User: The target is an XRE family transcriptional regulator from Clostridia.

Target sequence: MKREKLITLRKKSNLTQVQVADMVAINRSHYGFIENGERNPSFEVAHKISDAFGVTIEEAFPEEIFFGNRCYIKKQESA

Starting minibinder: QLSPEEIAEEAIDELEEMLEELEEAAEEDAEDEEIDEALFDLYSALSRLRRTARLTRRQRRRIRRLYRRLLRLARYVDRRRARRRRQ

Backbone model:
């Protein structure tokens, strides 16, 4: 499923996929896979992309936000 | 009934605890993708709290420090992912 929000943000900024990839220091195909929904970004990459568009991560990557039920990855010591 | 500042304090305490646990998980071989998922949620929660809550000056400082710690962890995990792929 394509990440329509990223496509909209990029076009509003009048940027190509190559230009965004260069701004965040990833290769062109990596950015394209993210925008196409074929690859999920790491947090660091998502933060850089959001910063490049001047928006919050919530705005650029709404699909990645699950706050409310996620506390932590590590189990407490009692196990 | 809690004041807005007390509600914010409890939220900051909770987010700090979550970040501490995530930092520990990263040191204990937790999967990089799982850490990234938690980082998305934590960053969004910090941003929302900073934007919408009534915060004292001390609370704003606490949030700034949490952001710095979070972003440091994010860079560490991202670089670790890159190193593991090169094996």
């Amino acid at each position: 499923m394509k990440r329509e929000k990223l496509i909209t943000l990029r076009k509003k900024s009048n940027l190509t996929q190559v230009q965004v990839a260069d701004m965040v220091a990833i290769n062109r195909s990596h950015y394209g896979f993210i925008e196409n929904g074929e690859r999920n970004p790491s947090f660091e990459v998502a933060h850089k992309i959001s910063d490049a568009f001047g928006v919050t991560i919530e705005e650029a990557f709404p699909e990645e936000i699950f706050f409310g039920n996620r506390c932590y990855i590590k189990k407490q010591e009692s196990a | 009934q809690l004041s807005p500042e007390e509600i914010a304090e409890e939220a900051i305490d909770e987010l700090e605890e979550m970040l501490e646990e995530l930092e520990e998980a990263a040191e204990e071989d937790a999967e990089d993708e799982e850490i990234d998922e938690a980082l998305f949620d934590l960053y969004s929660a910090l941003s929302r709290l900073r934007r919408t809550a009534r915060l004292t000056r001390r609370q704003r400082r606490r949030i700034r420090r949490l952001y710095r710690r979070l972003l440091r962890l994010a860079r560490y995990v991202d670089r670790r992912r890159a190193r593991r792929r090169r094996q």

Every structure and binding outcome here is a prediction, with nothing measured.

Does Leu22Met/Glu28Met/Ser44Gly/Asp78Leu make this binder stickier to the target?

Reply: No, it is predicted to be less sticky, with no reliable binding mode. In the parent, Ser44 on helix 2 hydrogen-bonds to target Glu58, and Asp78 on helix 3 to target Ser42. Glycine and leucine cannot supply those side-chain bonds, which may explain the loss.

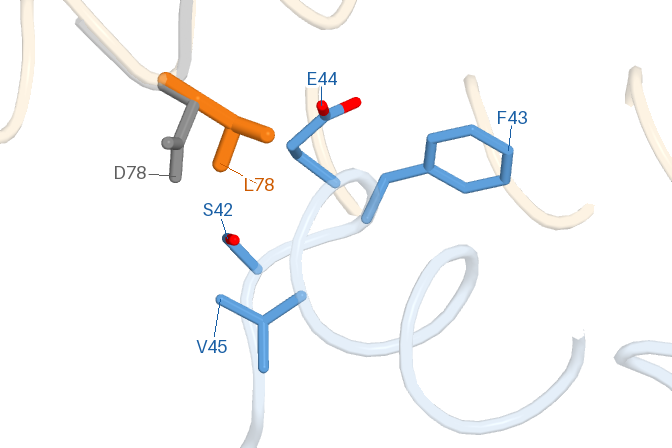
Asp78Leu overlaid near target Ser42 and Glu44, with the old side chain gray, the new orange and the target blue. Throughout, dashed lines are the polar contacts of just the one model drawn; only those that persist from model to model count as bonds in the text.

User: Should Pro4Glu/Ser44Gly/Ser47Val/Arg48Met go into the affinity-maturation round?

Reply: Yes; it seems to boost predicted binding greatly, and becomes the parent. Gly44 gives up the bond to target Glu58, but the binder shifts and its Tyr43 takes over, also settling against target Ile65. The new Val47 meets target Glu58, and Met48 grazes target Phe66. Trimming position 44 may let helix 2 seat its nonpolar groups better, though glycine also appears in the unsuccessful previous mutant.

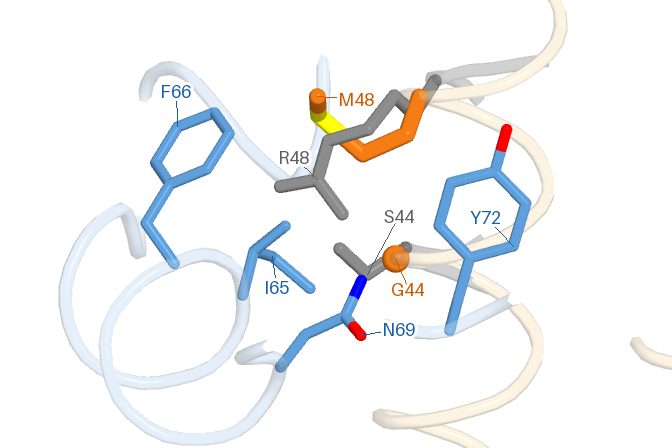
Ser44Gly and Arg48Met near target Ile65 and Phe66, with the old binder overlaid.

User: Is binding better after Tyr43Arg/Val47Thr/Arg50Tyr/Asp78Glu, or not?

Reply: Not. It's predicted to be far worse, and the binder finds no convincing position. The parent's Tyr43 lies against target Phe43, Ile57 and Ile65 while bonding to Glu58. Arginine could complement the glutamate, but probably suits its greasy neighbours poorly.

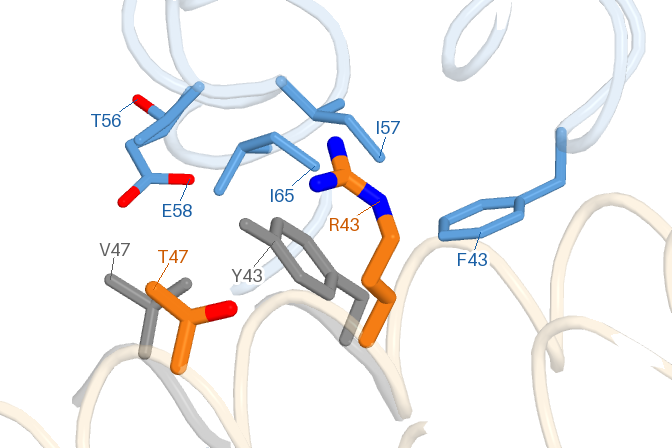
Tyr43Arg and Val47Thr overlaid near target Phe43, Ile57 and Glu58.

User: Characterise the binding outcome of Phe40Tyr/Tyr43Phe/Gly44Phe/Leu49His.

Reply: Severely impaired predicted binding, with no dependable complex. The binder's Phe40 gains a hydroxyl among target Phe43, Ala46 and Ile65, while its Tyr43 loses the one that bonds to target Glu58. A bulky ring also replaces Gly44. Any of these could disrupt the fit.

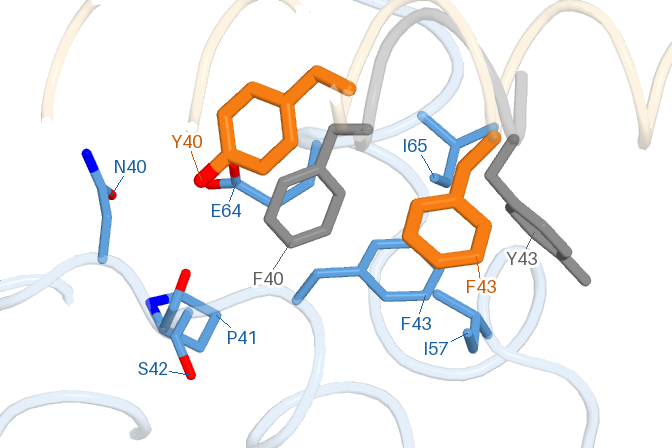
Phe40Tyr and Tyr43Phe overlaid near target Phe43, Ile57 and Ile65.

User: Does Gln1Tyr/Asp41Gln/Gly44His/Arg75Asn make the binder stickier?

Reply: No, less sticky in the prediction. His44 rests on target Ile65 and Phe66, where glycine only brushed Ile65, and Asn75 adds a hydrogen bond to target Glu44. These gains don't explain the decline, although losing arginine's charge beside that glutamate might contribute.

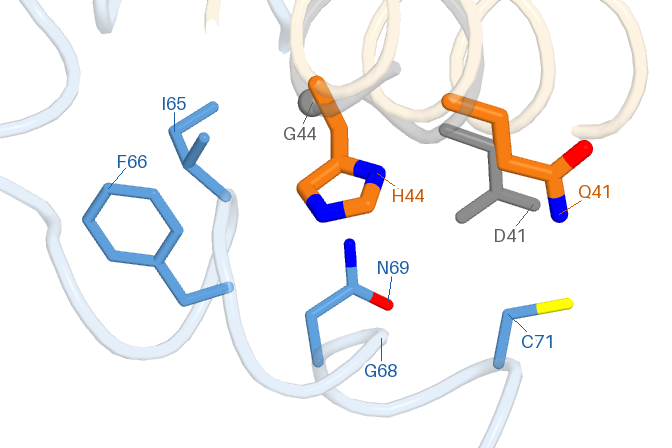
Gly44His and Asp41Gln near target Ile65, Phe66 and Asn69.

User: Should Ile7Gln/Leu39Met/Tyr67Lys/Arg75Lys go into the maturation round?

Reply: Yes; it seems to boost computed binding, so this is the new parent. Met39 keeps leucine's contact with target Phe43, Lys67 drops tyrosine's faint contacts, and Lys75 touches target Glu44 more lightly than arginine did. The binder's unchanged Asp78 gains a salt bridge to target Lys48. That pairing may help, but no single mutation can be credited.

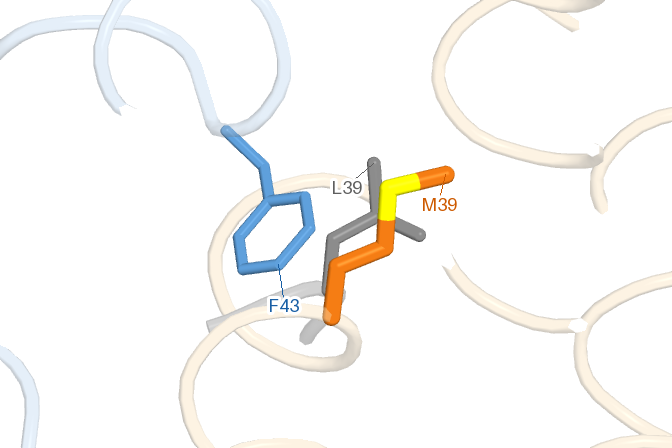
Leu39Met beside target Phe43.

User: Is binding better after Glu34Asn/Ala74Lys?

Reply: No, the modelled binding is much worse, and the placement becomes uncertain. The parent's Glu34 has no lasting contact, whereas its Ala74 on helix 3 nestles against target Phe43 and Glu44. A long, charged lysine probably doesn't fit there.

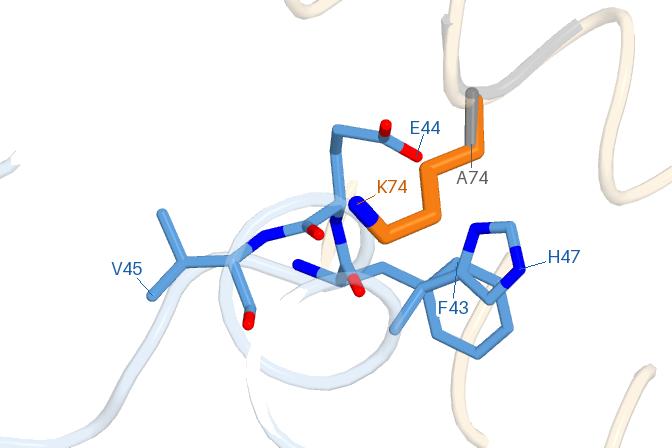
Ala74Lys overlaid near target Phe43 and Glu44.

User: How would you characterise Met18Phe/Leu71Trp/Ala74Lys/Lys75Asn?

Reply: Strongly impaired binding is expected, with no trustworthy arrangement. Lysine again replaces Ala74, and tryptophan enlarges Leu71, which sits against target Phe43 and His47. Crowding along helix 3 is plausible, though the binder's Met18, beside target Tyr72, also changes.

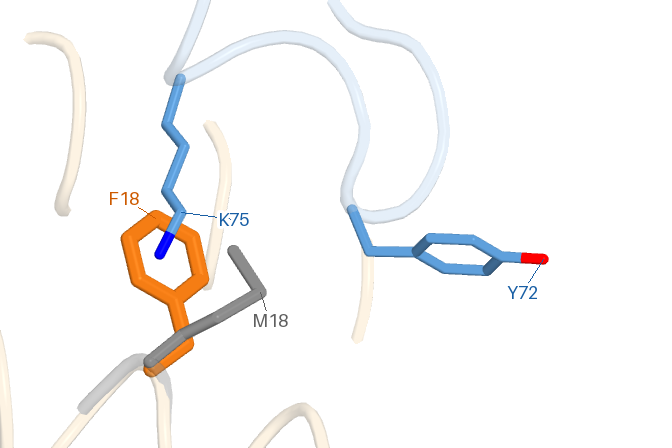
Met18Phe overlaid near target Tyr72 and Lys75.

User: Does Met39Lys/Tyr43Phe/Ala45Ser/Ala74Val make it stickier?

Reply: No, it is predicted to be far less sticky, without a settled binding mode. The parent's Met39, Tyr43 and Ala74 all touch target Phe43. The mutant brings charge and a branched side chain to that ring and removes the hydroxyl serving target Glu58, so there are several possible causes.

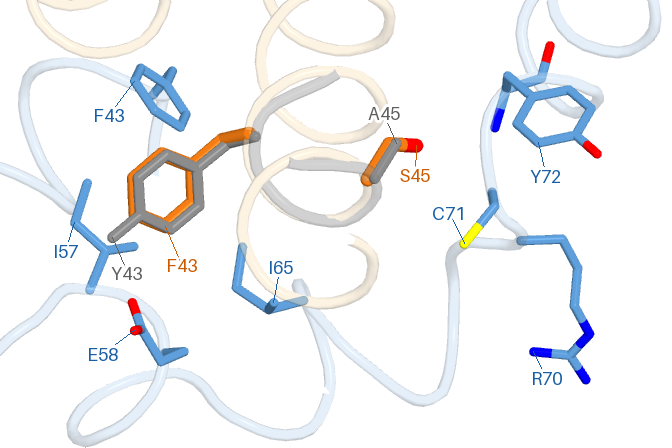
Tyr43Phe and Ala45Ser overlaid near target Phe43, Glu58 and Tyr72.

User: Should Leu71Asn/Asp78Glu go forward for maturation?

Reply: No; it seems to undermine predicted binding badly. The binder shifts, and Asn71 keeps leucine's contact with target His47 but loses target Phe43, as might be expected of a polar replacement. Glu78 stays against target Glu44 yet loses the salt bridge to target Lys48, suggesting that negative charge alone is not enough.

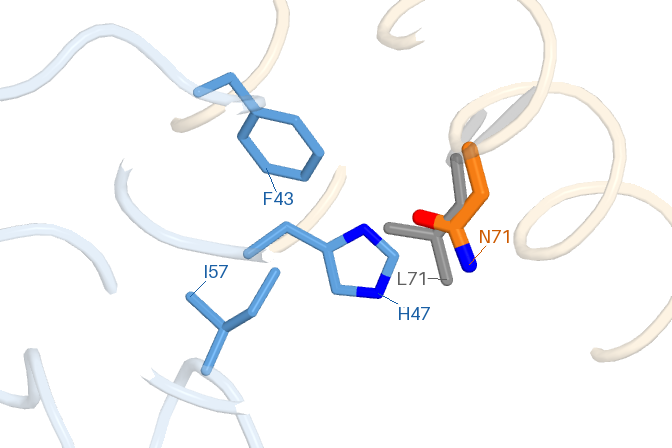
Leu71Asn near target Phe43, His47 and Ile57.

User: Is binding better after Glu14Gln/Ala45Arg/Leu70Asn/Asp78Asn, or not?

Reply: Not. It's computed to be far worse. Asn70 only skims target Phe43, which leucine pressed against. Neutral Asn78 hydrogen-bonds to target Glu44 but forfeits the salt bridge to target Lys48. The new bond apparently cannot make up for these losses.

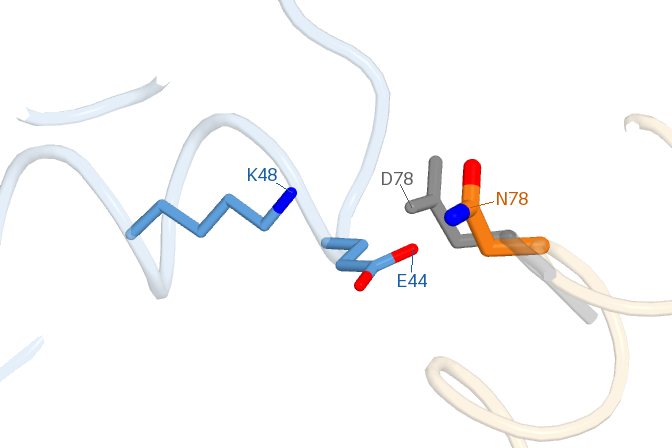
Asp78Asn near target Glu44 and Lys48.

User: Characterise the outcome of Glu34Asp/Tyr43Lys.

Reply: Greatly impaired predicted binding, with no credible docking position. The parent's Glu34 has no regular partner, so losing Tyr43 is the likelier cause. Lysine offers charge for target Glu58 but no ring for target Phe43, Ile57 and Ile65.

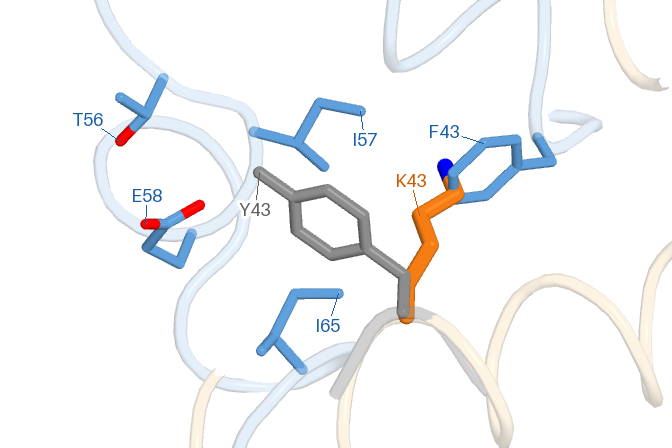
Tyr43Lys overlaid near target Phe43, Glu58 and Ile65.

User: Does Glu14Val/Tyr43Arg make the binder stickier?

Reply: No, far less sticky by prediction, and its position is unresolved. Glu14 on the binder's helix 1 makes no consistent contact, which again points to Tyr43. A positive charge seems a poor substitute for its aromatic surface.

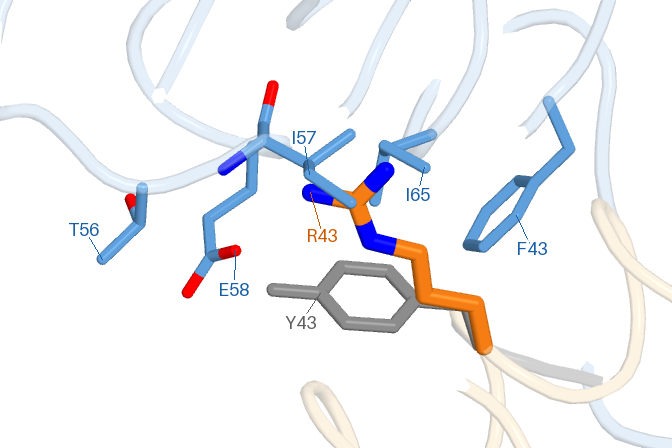
Tyr43Arg overlaid near target Ile57, Glu58 and Ile65.

User: Should Glu21Ala/Asp41Ala/Tyr43Arg/Ala45Leu go into the maturation round?

Reply: No; it seems to undermine modelled binding severely, leaving no clear complex. In the parent, Asp41 only brushes target Gly68 and Asn69, and Ala45 grazes target Tyr72. Tyr43Arg, shared with other mutants that fare this way, is the main suspect.

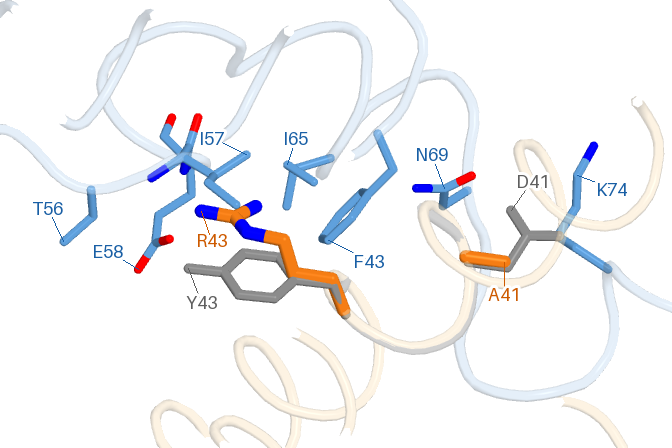
Tyr43Arg and Asp41Ala overlaid near target Phe43, Glu58 and Asn69.

User: Is binding better after Ala45Gln/Leu49Ile?

Reply: Better, yes, according to the prediction, and this becomes the parent. Both positions lie on helix 2. Gln45 loses alanine's slight touch on target Tyr72, and position 49 has no persistent contact before or after. The contacts don't explain the gain.

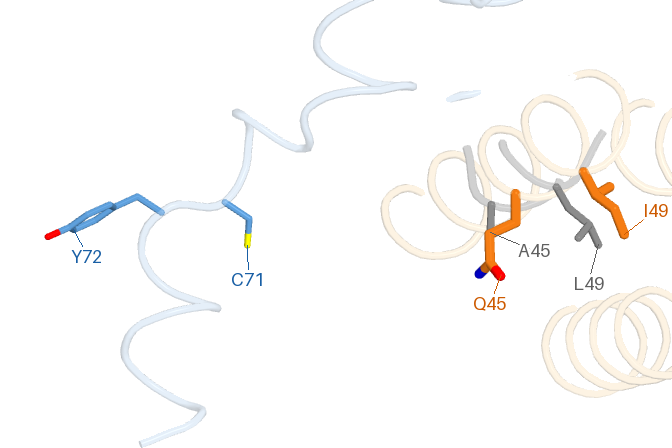
Ala45Gln and Leu49Ile near target Cys71 and Tyr72.

User: Characterise the binding outcome of Phe40Ala/Leu70Ile/Leu71Lys/Asp78Tyr.

Reply: Heavily impaired predicted binding, with no reliable placement. The parent's Phe40 reaches from target Ser42, Phe43 and Ala46 across to Glu64, Ile65 and Arg70, a space alanine would probably leave hollow. The mutant also alters both leucines beside target Phe43 and removes the charge paired with target Lys48.

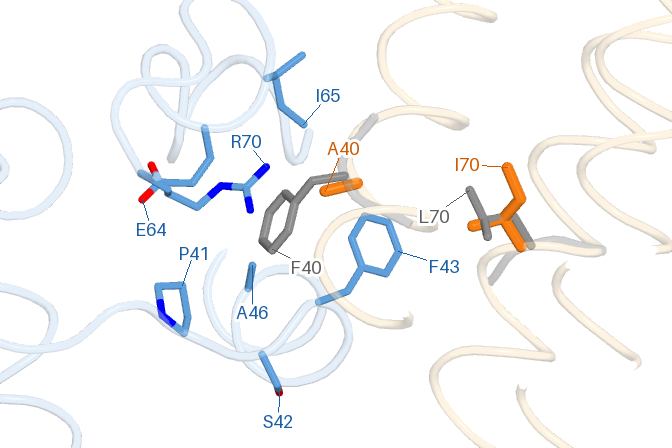
Phe40Ala and Leu70Ile overlaid near target Phe43, Ala46 and Ile65.

User: Does Glu37Ile/Asp78Phe make it stickier?

Reply: No, it is expected to be much less sticky. Ile37 trades a faint contact with target Arg70 for one with target Lys75. Phe78 lies against target Phe43, Glu44 and His47, but the salt bridge goes, the binder shifts, and its Leu70 and Leu71 lose target Phe43. The new ring may displace better packing than it provides.

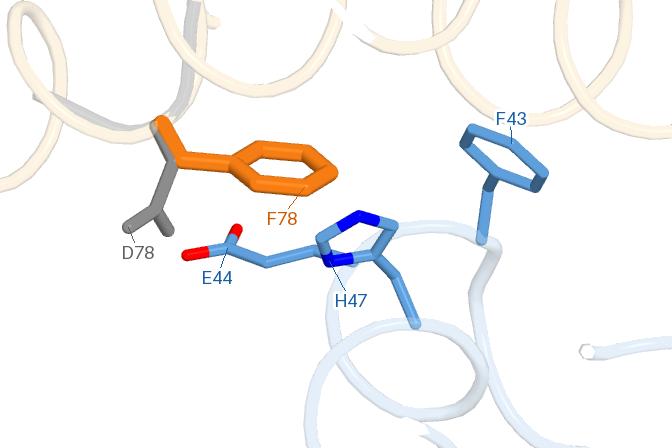
Asp78Phe near target Phe43, Glu44 and His47, with the old binder overlaid.

User: Should Asp36Arg/Met39Phe/Leu70Met/Ala74Ser go into the maturation round?

Reply: No; it seems to undermine predicted binding greatly. Arg36 bonds to the backbone of target Pro41 instead of Phe43, and Ser74 adds a bond to that of target Glu44. Phe39 and Met70 still touch target Phe43. As the binder shifts, its Arg50 pairs with target Glu58, but its Met48 leaves target Phe66 and its Asp78 swaps target Lys48 for Ser42. The original seating may matter more than the added bonds.

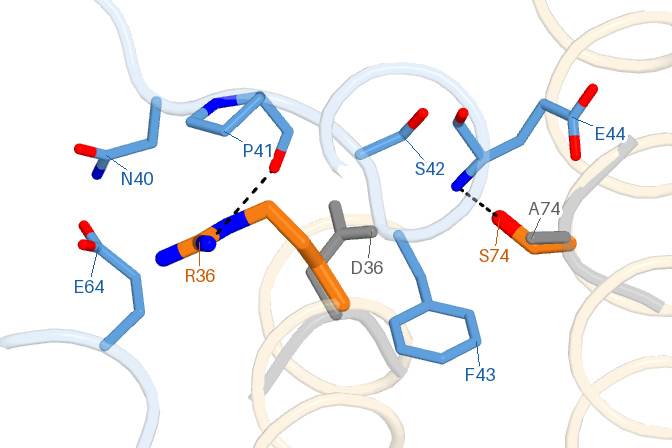
Asp36Arg and Ala74Ser near target Pro41, Phe43 and Glu44, with the old binder overlaid.

User: Is binding better after Phe40Glu/Val47His/Ala74Gly/Lys75Val, or not?

Reply: Not. It's predicted to be far worse, with no well-defined complex. Glu40 would put a charge into a largely nonpolar site beside target Glu64, probably at a high cost. The mutant also replaces Val47 against target Glu58 and Phe66, and strips Ala74's methyl and Lys75's charge from beside target Glu44.

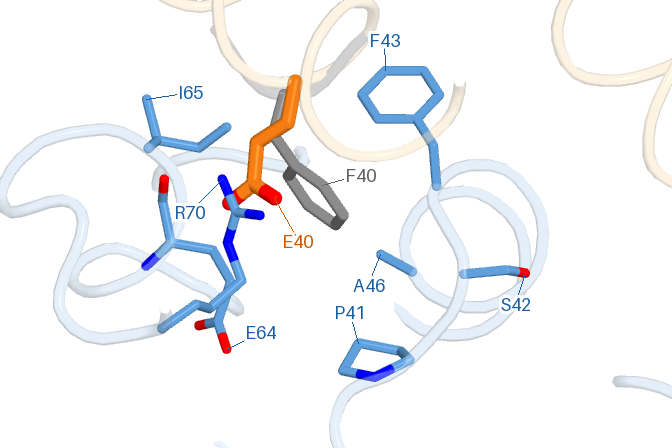
Phe40Glu overlaid near target Phe43, Glu64 and Ile65.

User: Which design comes out best, and what does this target want from a binder?

Reply: The best combines Pro4Glu/Ser44Gly/Ser47Val/Arg48Met, Ile7Gln/Leu39Met/Tyr67Lys/Arg75Lys and Ala45Gln/Leu49Ile. It is predicted to bind far better than the start, through a confidently modelled interface.

Final sequence: QLSEEEQAEEAIDELEEMLEELEEAAEEDAEDEEIDEAMFDLYGQLVMIRRTARLTRRQRRRIRRLKRRLLRLAKYVDRRRARRRRQ

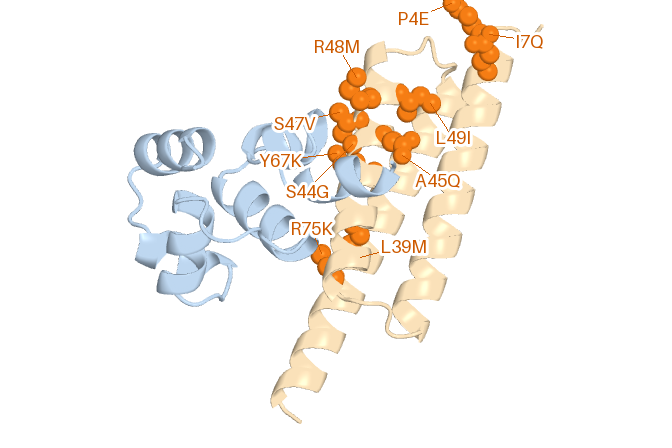
The final complex, with the target pale blue, the binder pale orange and side chains that differ from the start as orange spheres.

The predictions favor surrounding target Phe43 with close-fitting, largely nonpolar side chains from helices 2 and 3: the binder's Met39, Phe40, Tyr43, Leu70, Leu71 and Ala74. Its Phe40 and Tyr43 extend that packing to target Ile65, and the tyrosine also hydrogen-bonds to target Glu58. Further along helix 2, they favor a small residue at 44, with nonpolar Val47 and Met48 against target Phe66.

At the edges, the favored binder uses Asp36 to bond to the backbone of target Phe43, Lys75 to meet target Glu44, and Asp78 to pair with target Lys48.

The predictions argue against charged or polar replacements around target Phe43, bulk at binder position 44, and any of the tried substitutions for the binder's Phe40, Tyr43, Ala74 or Asp78. Because mutations always come in groups, these individual preferences are inferences. Extra contacts alone are not favored, especially when they cost the packing around target Phe43 or the salt bridge to target Lys48.